# Fitting a minibinder to the strands and loops of a peptidylprolyl isomerase

This site asks a binder to cover a greasy surface without stranding the polar groups around it. The target, a peptidylprolyl isomerase from Emiliania huxleyi, displays valines and tyrosines on its strands, with lysines, an arginine and exposed loop backbone close by. Burying the nonpolar parts is generally favorable, while burying a charge or hydrogen-bonding group without a partner is costly.

Target sequence: TAPGFKYKFLREGGGEKPQPFQKVFVHYTGYLTDGTRFDTSYKPSYKADLKGAEEPFGFRLNKGKVISGWEGIVSGMTVGQRVVVYIPPEYAYGEQGAGSKIPPNSPLVFYMELVKL

Starting binder: MTKFEKFLEELTKEPDEYLIEDLEVANVVMNEFAKSDPQIKKGNWQKMYDVLKEILEKRGVKVQ

Predicted complex (target, then binder):
């Protein structure tokens, strides 16, 4: 566990653990520390159910495609696990931030579910 | 109106499944994360929790 990094698993998985460089599929919701949501893979829409209609987000581990805090958390999860994680800016978007949604030096809170491998 | 207040207002229009998830997150943030990080606006997370709990209870959804 990295300094300043915090997490709490909400559900025990029982499934497979991802391997290095494996493609994984997660559902997630991201929040700023003021409580506002900045992104979600569950994407509420006027036309779809929240969880049942949305596609999980796929990415390959260890390829630098996501923030390093995600790499750390997801590599330690098993399929079926759900977690709430606090990621310090050093393991997120750092001093640069990300576009207009994530200011510089922002810690992030994520709800994450490892859906499948 | 603050960014958070606008977000909270829009949240109240969402299906129960999303509200339950946000409630769980707010609970964890307040009880597990907020102790040592002044950047966490605990009051906002508490307000979100309280509002969502009230809404879910009015809809007949049991909040644990």
């Amino acid at each position: 566990t990295a300094p300043g990094f915090k997490y709490k698993f909400l559900r025990e998985g029982g499934g497979e653990k991802p391997q290095p460089f494996q493609k994984v599929f997660v559902h997630y919701t991201g929040y700023l520390t003021d409580g506002t949501r900045f992104d979600t893979s569950y994407k509420p829409s006027y036309k779809a159910d929240l969880k049942g209609a949305e596609e999980p987000f796929g990415f390959r581990l260890n390829k630098g495609k996501v923030i390093s805090g995600w790499e750390g958390i997801v590599s330690g999860m098993t399929v079926g696990q759900r977690v709430v994680v606090y990621i310090p800016p050093e393991y997120a978007y750092g001093e640069q931030g990300a576009g207009s949604k994530i200011p510089p030096n922002s810690p992030l809170v994520f709800y994450m579910e490892l859906v499948k491998l | 109106m603050t960014k958070f207040e606008k977000f909270l207002e829009e949240l109240t229009k969402e299906p129960d499944e999303y509200l339950i998830e946000d409630l769980e997150v707010a609970n964890v943030v307040m009880n597990e994360f907020a102790k040592s990080d002044p950047q966490i606006k605990k009051g906002n997370w508490q307000k979100m929790y309280d509002v969502l709990k009230e809404i879910l209870e009015k809809r007949g959804v049991k909040v644990q």

The binder has 64 residues and three helices. Helix 2 lies across the target's strands, while helices 1 and 3 meet the target loop around G35. Each mutant is made from the incumbent, the best design so far, and compared with it. Every structure here, and every verdict of stronger, weaker or unchanged binding, is computed rather than measured.

## D37->F

If D37->F is made, binding to the target is likely to be better. In the loop after helix 2, the binder's aspartate hydrogen-bonds to target Y86. Phenylalanine gives up that bond but keeps touching Y86 and extends to target G4 and K6. The ring probably gains by covering more surface, including the aliphatic part of the lysine. This mutant becomes the incumbent.

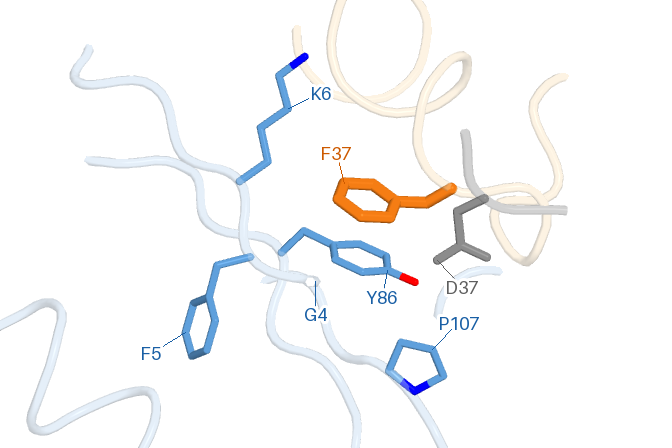
D37->F beside target G4, K6 and Y86, with the old side chain gray, the new one orange and target residues blue. These views use one predicted model apiece and draw its polar contacts as dashes; the description keeps to bonds found in a majority of the models.

## Y18->N and V25->W

Per the model, Y18->N with V25->W probably lowers affinity by a wide margin. Both sit in helix 2. Y18 meets target K43 and hydrogen-bonds to target E54, whereas asparagine only grazes target S45. W25 keeps the valine's partners, target Y31, V84 and Y111, and adds L10, but helix 1 loses contacts with target G35 and T36. The bulky indole may displace the binder, though the lost tyrosine could matter as much. The incumbent stays.

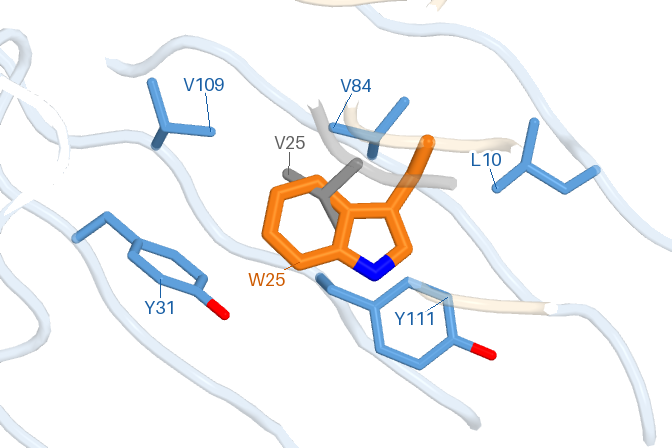
V25->W among target L10, Y31, V84, V109 and Y111.

## E17->N

Relative to the incumbent, E17->N is predicted to give an equivalent binder. Neither side chain at this helix 2 position holds a lasting contact with the target, which fits the lack of effect. The substitution is not kept.

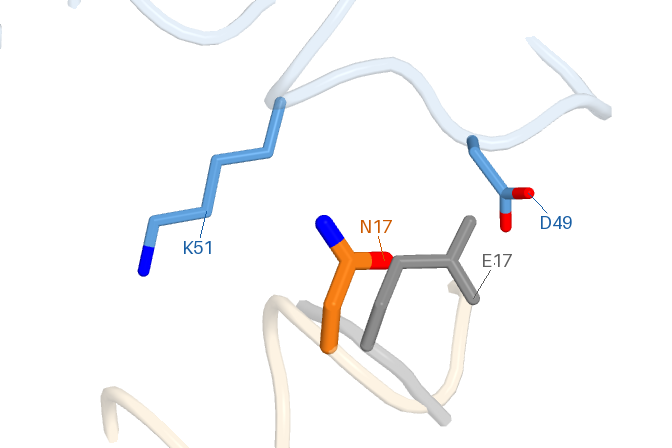
E17->N with target D49 and K51.

## K41->I and M48->L

With K41->I and M48->L, binding is expected to increase. Loop position 41 keeps its backbone hydrogen bond to target T33 and its contact with target D34. In helix 3, leucine only brushes target G35, which methionine rests against. Binder F4 shifts from target T36 to D34. These contacts do not explain the gain, and neither substitution can be credited alone. Both are carried forward.

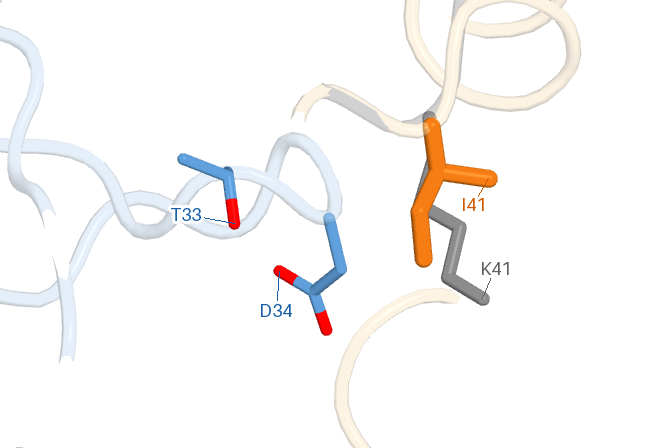
K41->I beside target T33 and D34.

## E17->N on the updated incumbent

Here is the call for E17->N in this background: predicted binding is down. Position 17 again has no persistent partner. Farther off, binder Q39 loses target T33 and P107, and binder E32 loses its backbone bond to target K6, although other contacts form. Any effect seems indirect, and a substitution that is neutral in one background need not be so in another. E17 stays.

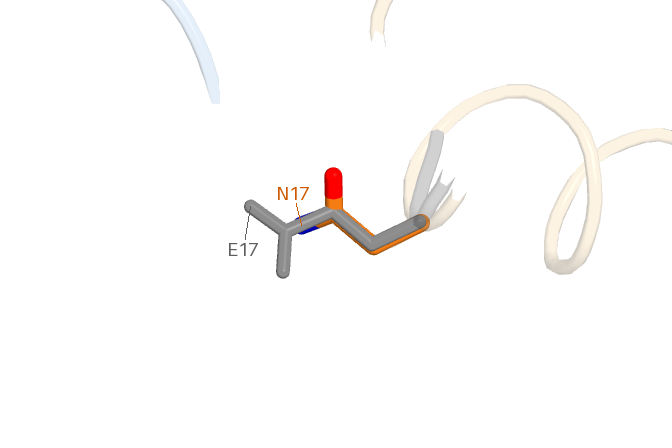
E17->N, with no target residue near enough to be drawn.

## Y18->W and E21->T

If Y18->W and E21->T are made together, binding is likely to be better. Tryptophan preserves the tyrosine's contacts with target Y42, K43 and P44 and its hydrogen bond to the Y42 backbone, and also reaches target R37 and T40. One turn along helix 2, threonine keeps target Y111 but gives up the glutamate's contact with target Y42 and bond to T29. The broader ring plausibly fills this loop surface better, though its share is not isolated. The pair joins the incumbent.

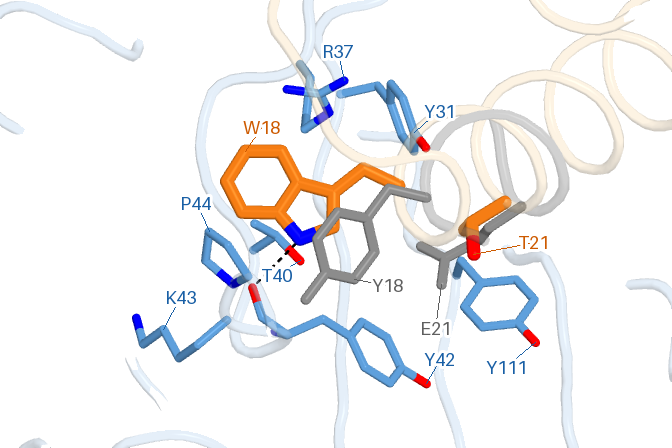
Y18->W and E21->T with target R37, T40, Y42, K43, P44 and Y111.

## K3->R and F37->Y

Per the model, K3->R with F37->Y probably does not alter affinity. In helix 1, arginine still lies against target L32 and T36 but lacks the lysine's bond to the target K101 backbone. Y37 retains the phenylalanine's contacts and hydrogen-bonds to the target G4 backbone. The gain and loss may cancel, or both may be minor. Neither substitution is adopted.

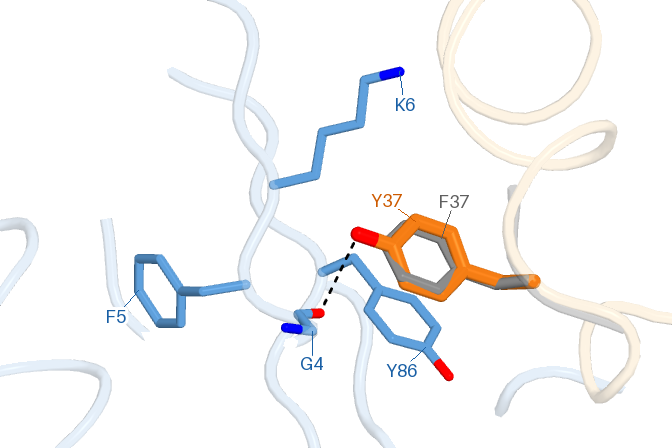
F37->Y beside target G4, F5, K6 and Y86.

## E24->R and E32->F

Relative to the incumbent, E24->R with E32->F yields an equivalent binder in the prediction. On helix 2, R24 loses the glutamate's contact with target L10 and brings a like charge near target R82. F32 forfeits the salt bridge to target K8 but still leans on that lysine and keeps the backbone bond to target K6. These charges may count for little because water can reach them. The incumbent is unchanged.

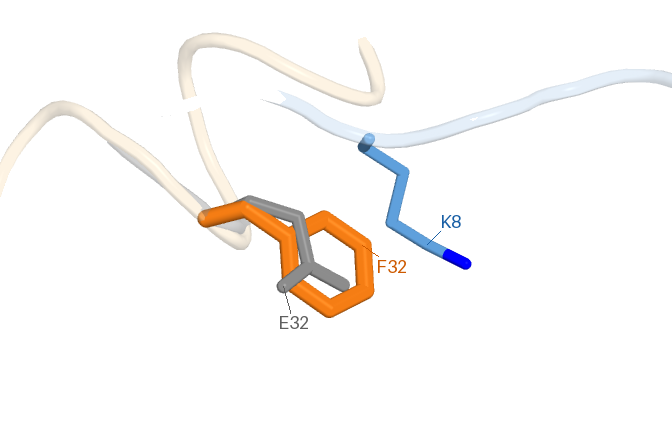
E32->F beside target K8.

## E14->L and T21->Q

With E14->L and T21->Q, binding is expected to decrease. E14, in the loop before helix 2, forms a salt bridge with target R37, which leucine hardly reaches. Glutamine keeps target Y111, adds Y42 and hydrogen-bonds to T29, yet binder F37 slips off target G4 and K6. The missing salt bridge is a plausible cause, though not an isolated one. The mutant is dropped.

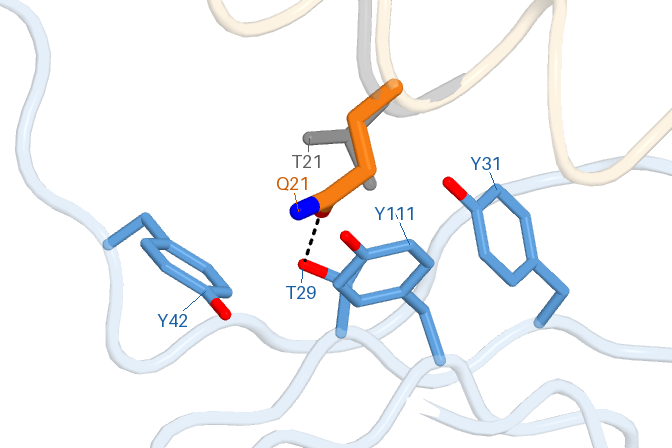
T21->Q among target T29, Y31, Y42 and Y111.

## F7->I

Here is the call for F7->I: predicted binding is sharply down. From helix 1, the phenylalanine spans target G35, T36 and R37, while isoleucine reaches only T36. Binder F4, P15 and W18 also lose contacts. Because glycine leaves the loop backbone exposed, a flat ring can probably lie against it in a way that a branched side chain cannot. F7 is retained.

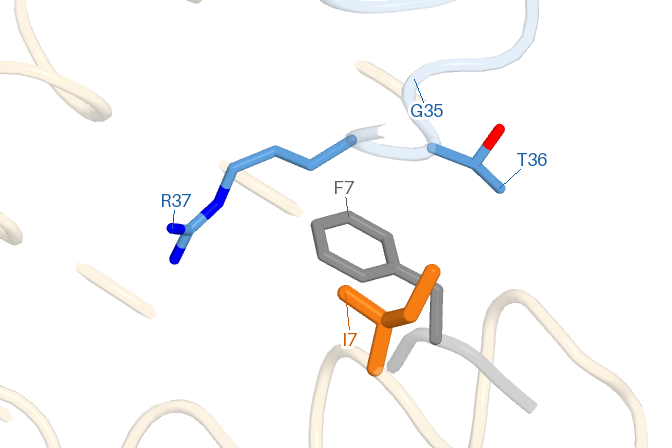
F7->I against target G35, T36 and R37.

## E24->D and I40->K

If E24->D and I40->K are made, binding is likely to be poorer. The shorter aspartate scarcely reaches target L10. Loop residue I40 nestles against target T33 and Y86, whereas lysine settles on no partner. Since an earlier mutant loses the L10 contact at no net predicted cost, removing the nonpolar isoleucine is the likelier cause. The incumbent stands.

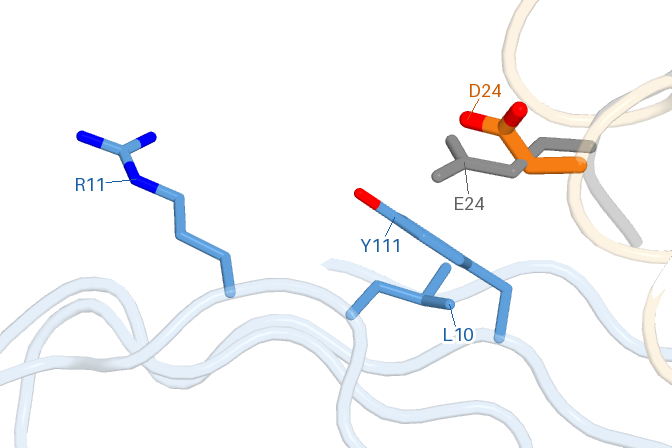
E24->D near target L10, R11 and Y111.

## T21->Y and D22->F

Per the model, T21->Y with D22->F probably lowers affinity greatly. Y21 keeps target Y111, adds Y42 and L50, and hydrogen-bonds to T29. Next door, F22 still touches target Y31 but cannot replace the aspartate's hydrogen bond to it or the salt bridge to target R37. Binder F7 and W18 lose contacts too. Stranded polar groups, crowding by the new rings, or both may be responsible. Neither substitution is kept.

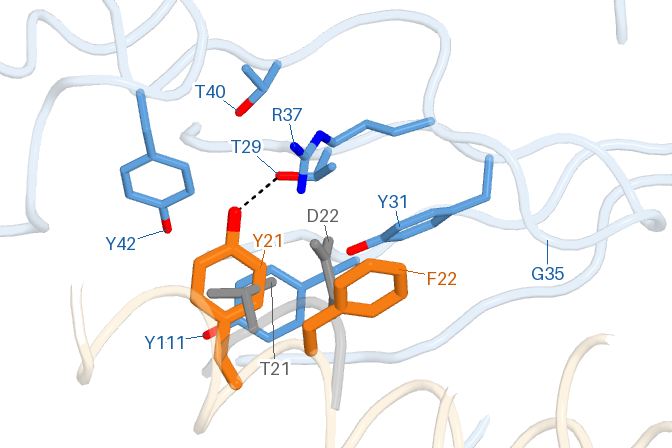
T21->Y and D22->F among target T29, Y31, R37, Y42 and Y111.

## T21->N

Relative to the incumbent, T21->N is predicted to make an equally good binder. Asparagine touches target Y111 just as threonine does, suggesting that either small polar residue serves here. T21 remains.

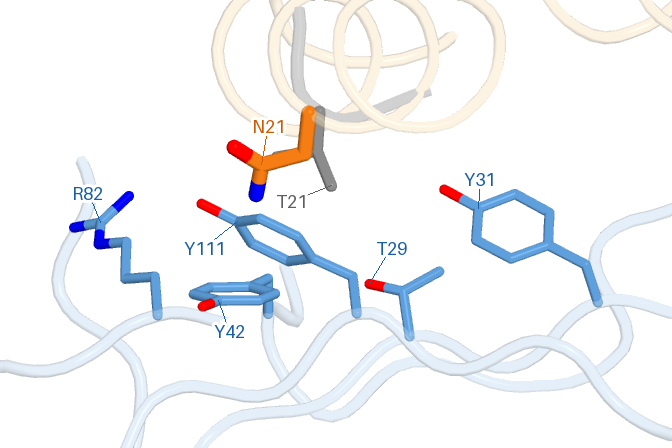
T21->N near target T29, Y31, Y42, R82 and Y111.

## F7->L and F37->V

With F7->L and F37->V, binding is expected to fall steeply. Leucine holds only target R37, losing G35 and T36. Valine keeps target K6 and Y86 but falls short of G4. The result echoes F7->I, so losing the ring at position 7 could suffice, and the cost of V37 is unresolved. The incumbent keeps both rings.

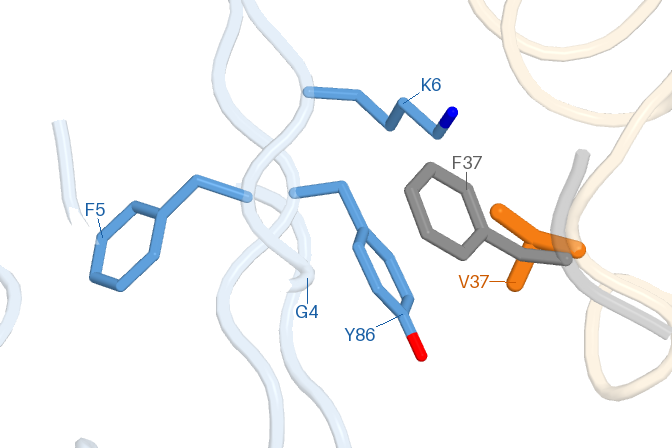
F37->V beside target G4, F5, K6 and Y86.

## F7->A and F33->Y

Here is the call for F7->A with F33->Y: predicted binding is far down. Alanine loses hold of the target loop altogether. At position 33 in helix 2, tyrosine keeps target K6, Y7, V84 and Y86, loses V85, and hydrogen-bonds to the backbone of target K8 and V84. Those bonds do not rescue the mutant, but with F7 gone the tyrosine cannot be judged separately. The mutant is set aside.

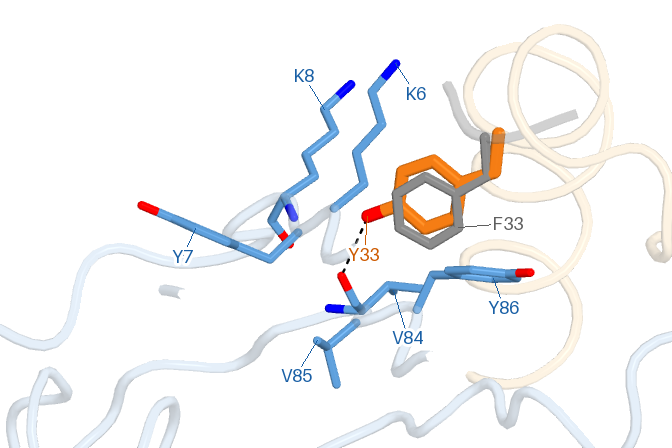
F33->Y among target K6, Y7, K8, V84, V85 and Y86.

## F4->L and F37->W

If F4->L and F37->W are made, binding is likely to be much poorer. In helix 1, leucine trades the phenylalanine's contacts with target D34 and G35 for T36. Tryptophan keeps target Y86 but leaves G4 and K6 for T33, and nearby binder Q39 loses target T33 and P107. The indole may be too large for the phenyl ring's place, though L4 may also contribute. The incumbent stays.

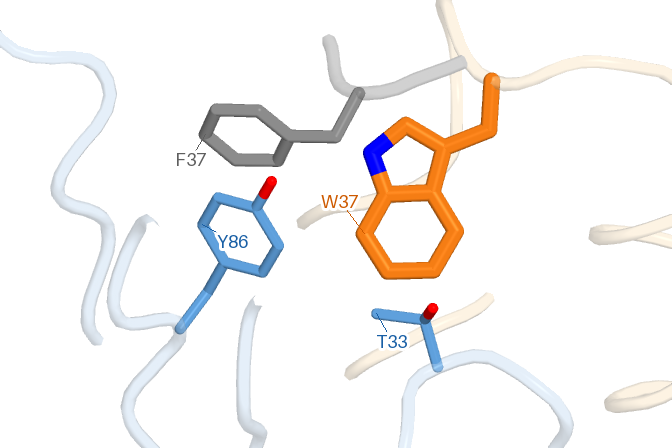
F37->W with target T33 and Y86, the old binder laid onto the new pose.

## V29->R and W45->F

Per the model, V29->R with W45->F probably lowers affinity substantially. V29 in helix 2 rests on target V109, whereas arginine turns toward target L10 and Y111 and approaches the like-charged R82. In helix 3, phenylalanine keeps target Y31 and G35 but has no indole NH to bond to the target T33 backbone. Either loss could be costly, and neither substitution is kept.

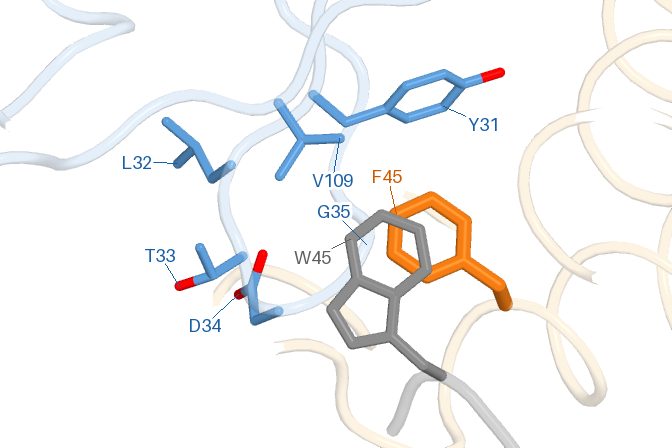
W45->F beside target Y31, T33, G35 and V109.

## The resulting design

The best design carries Y18->W, E21->T, D37->F, K41->I and M48->L. It is predicted to bind far better than the starting binder, and its modelled interface is confident.

Final binder: MTKFEKFLEELTKEPDEWLITDLEVANVVMNEFAKSFPQIIKGNWQKLYDVLKEILEKRGVKVQ

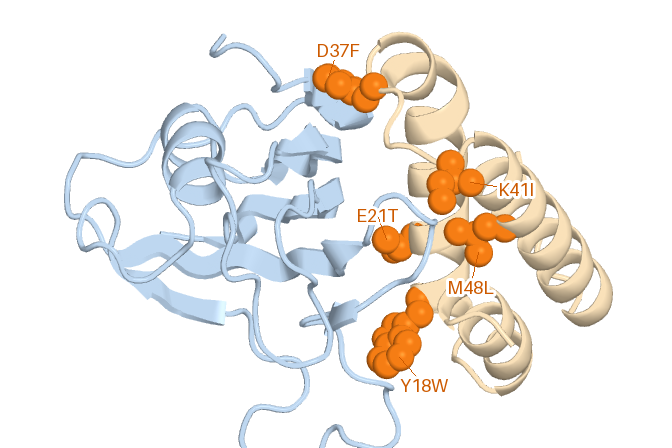
The final complex, with the target pale blue, the binder pale orange and side chains that differ from the start as orange spheres.

## What this target wants

The predictions favor aromatic rings over the target's loops. The clearest cases, each tested alone, are binder F7 across target G35 to R37 and binder F37 against target G4, K6 and Y86, where tyrosine also appears tolerated. Binder W18 on the target's Y42 loop, F4 beside its G35 and W45 bonded to its T33 backbone are supported only by paired substitutions.

Over the strands, the favored design uses nonpolar V25, V29, F33 and I40. It answers target R37 with acidic E14 and D22, the latter also bonding to target Y31. A small polar residue suffices at binder position 21, while 24 and 32 seem more permissive. Binder I41 and L48 are favored together, for unclear reasons.

Above all, the predictions argue against a small or aliphatic residue at binder position 7. More tentatively, they disfavor tryptophan at 25 or 37, positive charge at 29 or 40, and removal of the acids facing target R37.